The binder, a nanobody, covers a helical face and the neighbouring loops of a polymerase nucleotidyl transferase domain-containing protein from Thermaceae. All structures here are computed, and every verdict on binding comes from prediction rather than measurement.

Target: MGGRGDLQELRALLAEAPLPLTRVLLFGSRARGEALEESDWDLLVVSPAFRGMDYLSRVQLLQGCLPLRNVDYVALTPEEWEVRKGEIGLVGEAAREGLVLLDKGMPAG

Starting nanobody: QVQLVESGGGVVQPGRSLRLSCAASGFNSELSIMGWYRQAPGKQRELVASIFVLKDLPNYADSVKGRFTISRDNSKNTMYLQMNSLKPEDTAVYYCAKIEVNPYGSITYWGQGTQVTVSS

Residues are numbered sequentially along each chain, not by an antibody scheme.

## Step 1: Two CDR2 edits

What happens with S50Q and F52L?

Result: The pair is predicted to be advantageous and is carried forward. Binder Ser50 hydrogen-bonds to target Gln60, whereas the longer Gln50 bonds to target Ser57 and rests against Gln60. Binder Phe52 covers target Gln60, Leu61, Gly64 and Cys65, while Leu52 keeps only Gly64. Neither edit can be credited alone.

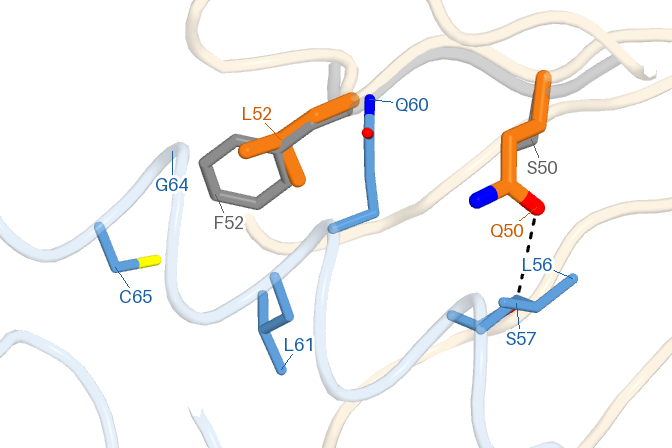
F52L and S50Q, with old side chains gray and new ones orange, beside target Ser57, Gln60 and Gly64 in blue. Here and below, any dashes link polar atoms that lie close in one sampled model; the discussion ignores those that don't recur across predictions.

## Step 2: Across the CDRs

How do L31I, L57T, N59Y and S106R fare?

Result: They are predicted to be severely damaging, with no reliable pose. In the best design so far, binder Leu31 touches target Leu61, and binder Ser106 bonds to the backbone of target Arg51 and Met53. Arginine may be too bulky there.

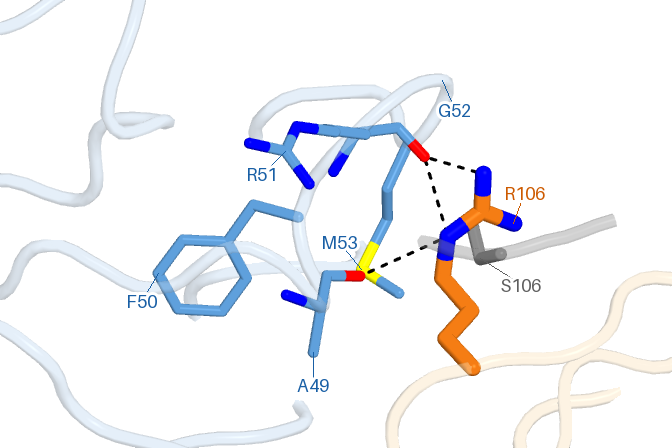
S106R beside target Arg51 and Met53.

## Step 3: Along CDR3

What follows from V101E, P103I, Y104M and S106A?

Result: This set is predicted to be highly damaging, leaving the binder's placement uncertain. Glu101 puts a charge where valine meets the target's nonpolar Met53 and Leu61, and Ala106 lacks serine's hydrogen-bonding hydroxyl. Either could contribute.

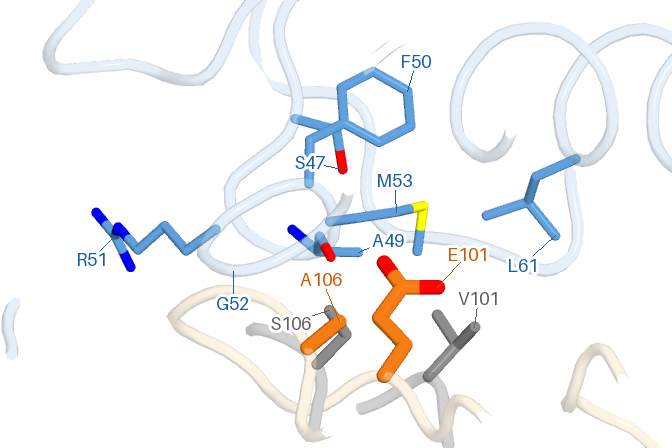
V101E and S106A, laid onto the earlier pose, near target Arg51, Met53 and Leu61.

## Step 4: CDR2 and CDR3

What do Q50T, I51Y, L52D and S106V do?

Result: The combination is predicted to be strongly damaging, and no dependable complex emerges. Threonine may not reach target Ser57 as glutamine does, while aspartate seems ill suited to leucine's place against target Gly64.

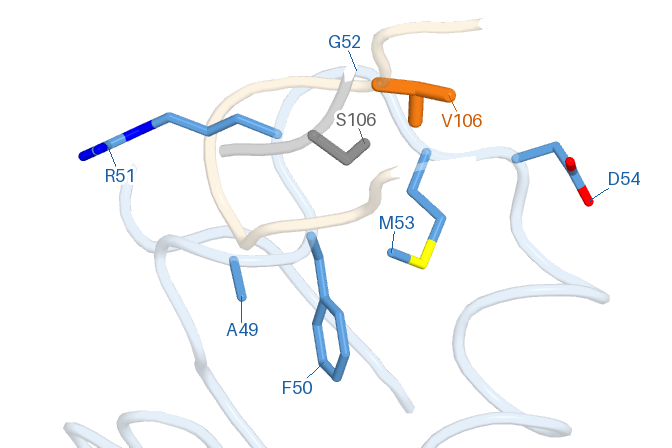
S106V, laid onto the earlier pose, near target Arg51 and Met53.

## Step 5: Changing charge

How does the design respond to K55N and Y104D?

Result: The pair is predicted to be very damaging. Beforehand, binder Lys55 lies against target Gly64, and the backbone of binder Tyr104 bonds to target Arg51. Without a trustworthy new pose, the cause is unclear.

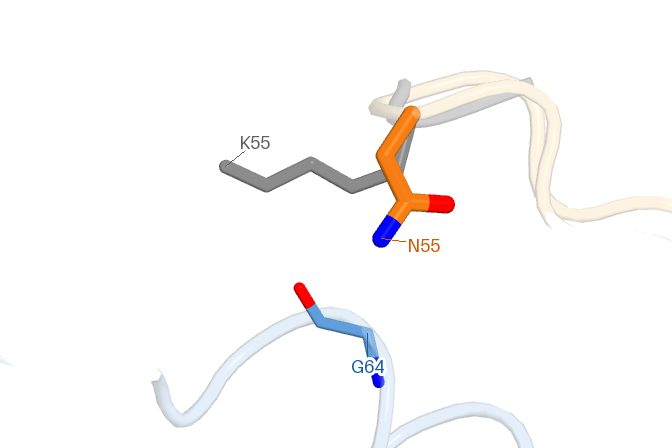
K55N, laid onto the earlier pose, beside target Gly64.

## Step 6: Two rings

What is the effect of L57Y and V101P?

Result: Together they are predicted to be damaging. Binder Tyr57 keeps the backbone bond to target Gln60 and adds contact with target Gln63 and Gly64. Binder Pro101 retains target Met53 but loses Leu61. That loss, or proline's rigidity, may outweigh the added contacts, including new ones from CDR1.

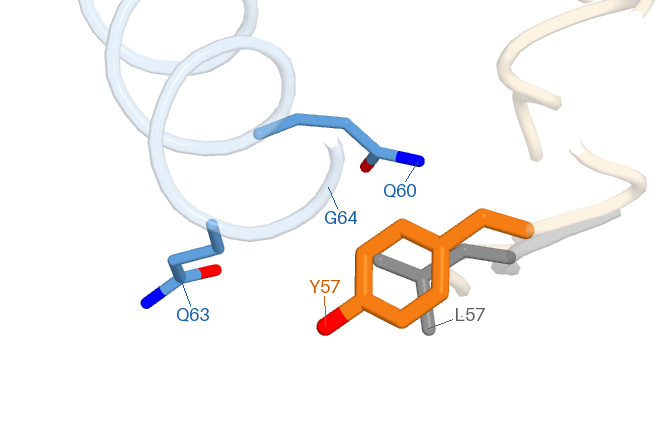
L57Y beside target Gln60, Gln63 and Gly64.

## Step 7: CDR1 and CDR3

Where do I33W and Y104M lead?

Result: They are predicted to be severely damaging, with no settled pose. Binder Ile33 sits against target Ser57, where tryptophan may not fit, although Y104M could also be responsible.

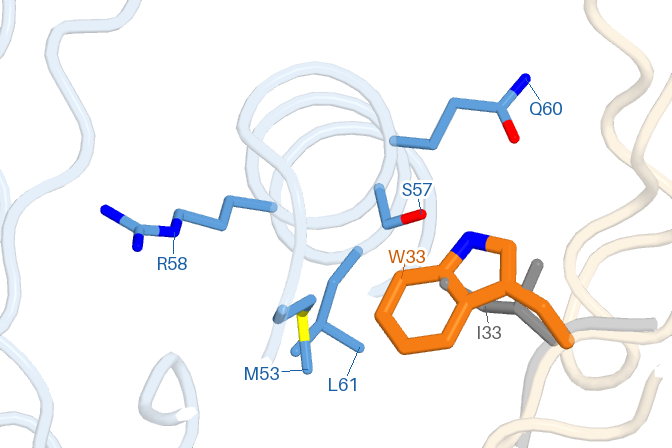
I33W near target Met53, Ser57 and Leu61.

## Step 8: Two asparagines

What comes of Q50N and G105N?

Result: These edits are predicted to be tolerated, leaving binding about level, and are not kept. Binder Asn50 preserves the bond to target Ser57 and adds one to Gln60. Binder Asn105 touches target Arg51, replacing glycine's backbone bond to target Pro48. Packing gained by CDR1 may offset packing lost elsewhere in CDR3.

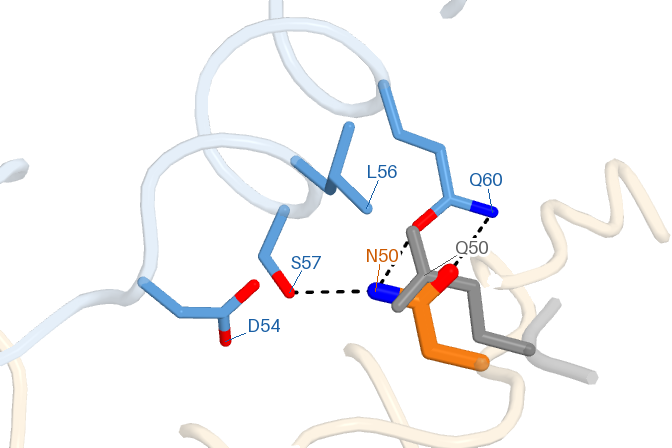
Q50N beside target Ser57 and Gln60.

## Step 9: Two aromatics

How do Q50Y and N102F compare with the best design so far?

Result: The pair is predicted to be highly damaging and cannot be placed reliably. Tyrosine may crowd the site where binder Gln50 bonds to target Ser57. Binder Asn102 only grazes target Ala49, but its replacement could disturb CDR3.

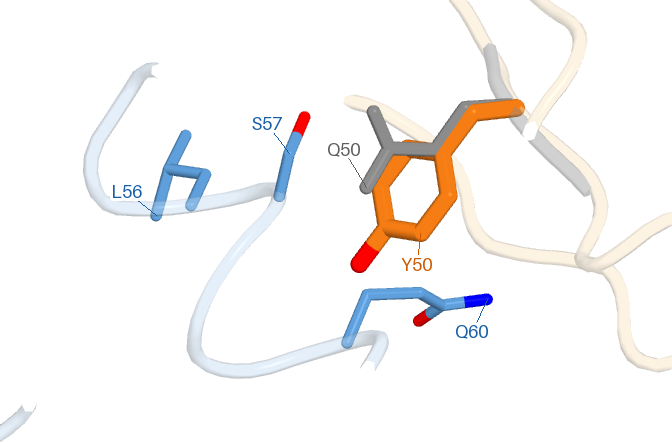
Q50Y, laid onto the earlier pose, near target Leu56, Ser57 and Gln60.

## Step 10: Edits in two loops

What happens with Q50D, I51L, N59S and T108Y?

Result: The set is predicted to be strongly damaging, with an uncertain pose. Of the replaced residues, only Gln50 has substantial contact, with target Ser57 and Gln60, so a partly buried charge there is one possible cause.

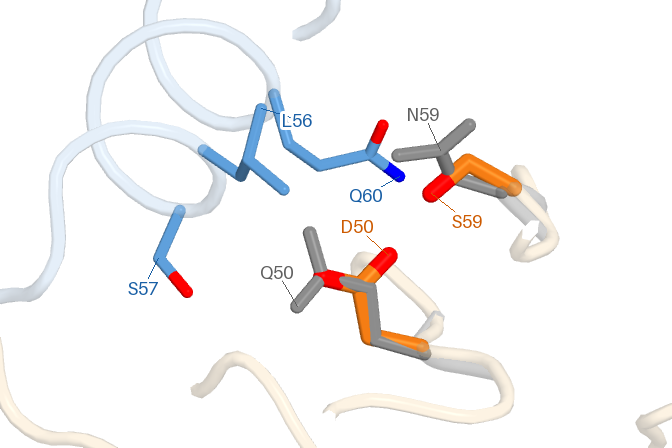
Q50D and N59S, laid onto the earlier pose, near target Ser57 and Gln60.

## Step 11: CDR1 and CDR2

How do I33L and L57H fare?

Result: They are predicted to be advantageous and join the best design so far. Binder Leu33 stays against target Ser57, while His57 trades a backbone bond to target Gln60 for contact with Gly64. Elsewhere, the binder's framework Tyr37 gains a hydrogen bond to target Ser57, and binder Ile99 reaches target Met53, suggesting a closer overall fit.

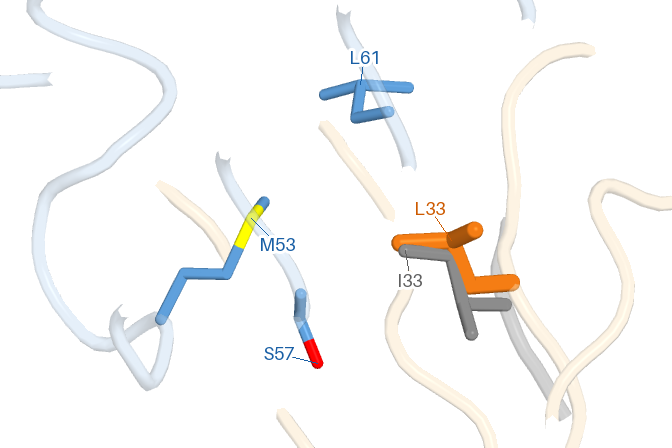
I33L beside target Met53, Ser57 and Leu61.

## Step 12: Arginine and proline

What do K55R and S106P do?

Result: This pair is predicted to be severely damaging, yielding no credible complex. Binder Lys55 only brushes target Gly64, whereas binder Ser106 bonds to the backbone of target Arg51. Proline, lacking both a hydroxyl and a backbone NH, seems the likelier cause.

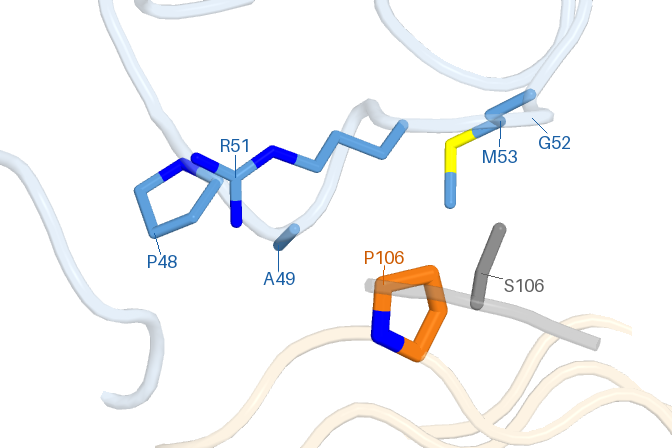
S106P beside target Arg51 and Met53.

## Step 13: Two hydroxyls

What follows from L52S and N59Y?

Result: The edits are predicted to be very damaging. Binder Ser52 scarcely reaches target Gly64, which leucine covers, and Tyr59 contacts target Leu56 in place of Gln60. Binder Tyr37 loses its bonds to target Asp54 and Ser57, and binder Ile99 leaves target Met53. These losses plausibly explain the decline.

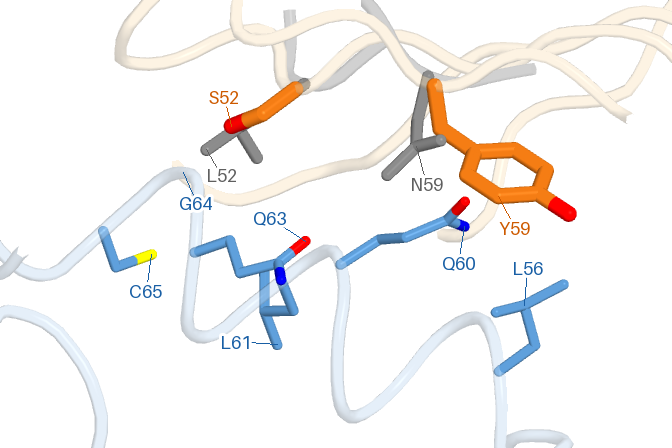
N59Y and L52S near target Leu56, Gln60 and Gly64.

## Step 14: Four substitutions

Where do L33R, I99N, N102Y and G105I lead?

Result: Together they are predicted to be highly damaging, and the pose is unresolved. Binder Leu33 and Ile99 rest on target Ser57 and Met53 respectively, and charged or polar replacements may spoil that packing.

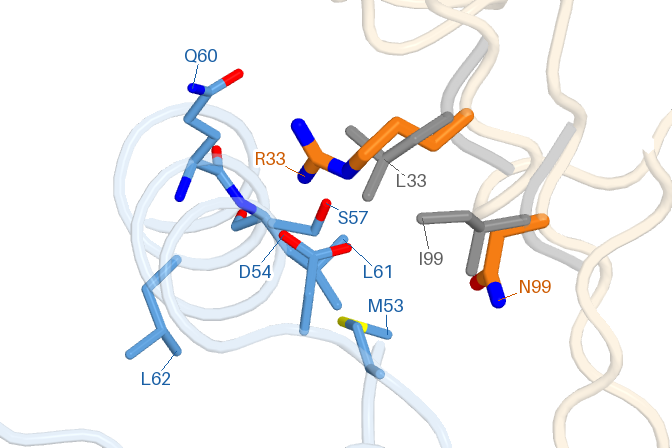
L33R and I99N, laid onto the earlier pose, near target Met53 and Ser57.

## Step 15: A pair in each of two loops

What is the effect of H57L, P58N, V101I and T108H?

Result: The set is predicted to be advantageous, and all four edits are kept. Binder Val101 touches target Leu61, and the larger Ile101 also reaches target Leu19 and Ala49, probably filling a nonpolar hollow. Where binder Thr108 skims target Gly52, His108 lies against Gly52 and Met53 and bonds to the backbone of target Arg51. Binder Leu57 regains its backbone bond to target Gln60, which binder Asn58 only grazes. The backbones of binder Tyr104 and Ser106 lose their bonds to target Arg51. No edit's share is isolated.

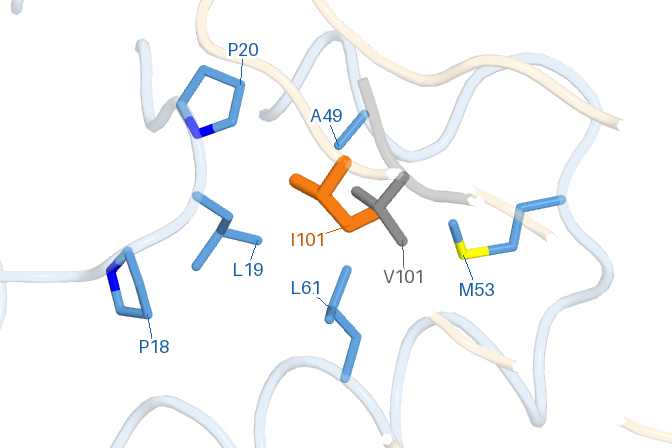
V101I among target Leu19, Ala49 and Leu61.

## Step 16: One CDR2 edit, three in CDR3

What comes of L52E, I99V, Y104F and G105A?

Result: They are predicted to be strongly damaging, with no convincing pose. Glutamate brings charge to where binder Leu52 meets target Leu61 and Gly64, and valine may fall short of target Met53, which binder Ile99 touches.

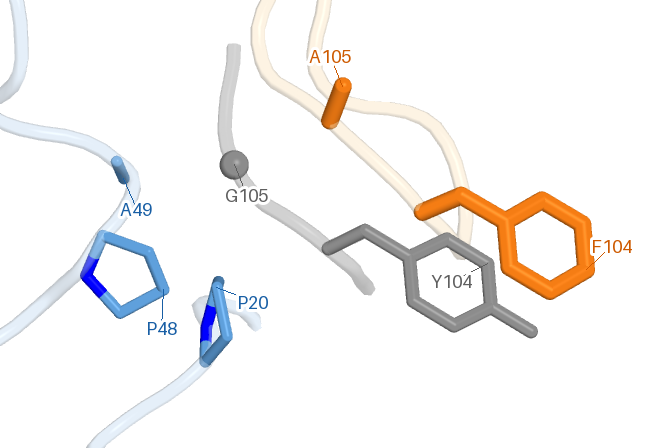
Y104F and G105A, laid onto the earlier pose, near target Pro20, Pro48 and Ala49.

## What the target wants

The overall best design comes from step 15 and is predicted to bind far better than the start. It carries I33L, S50Q, F52L, P58N, V101I and T108H.

Final nanobody: QVQLVESGGGVVQPGRSLRLSCAASGFNSELSLMGWYRQAPGKQRELVAQILVLKDLNNYADSVKGRFTISRDNSKNTMYLQMNSLKPEDTAVYYCAKIEINPYGSIHYWGQGTQVTVSS

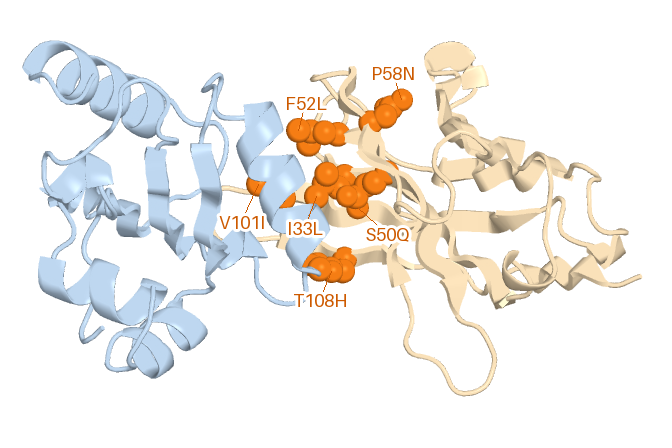
The final complex, with the target pale blue, the binder pale orange and side chains that differ from the start as orange spheres.

The predictions favor medium-sized aliphatic side chains at binder positions 31, 33, 52, 99 and 101, covering the patch around target Met53 and Leu61. They also favor hydrogen-bonding partners nearby: binder Tyr37 for target Asp54 and Ser57, a neutral amide at binder position 50 for Ser57, and binder Ser106 and His108 for the backbone of target Ala49 and Arg51. The backbone of binder Leu57 engages target Gln60.

On the binder, the predictions argue against charge at 33, 50, 52 or 101, polar replacements at 52 or 99, large aromatics at 33 or 50, and replacing Ser106. Each caution is an inference, since every edit comes in combination with others.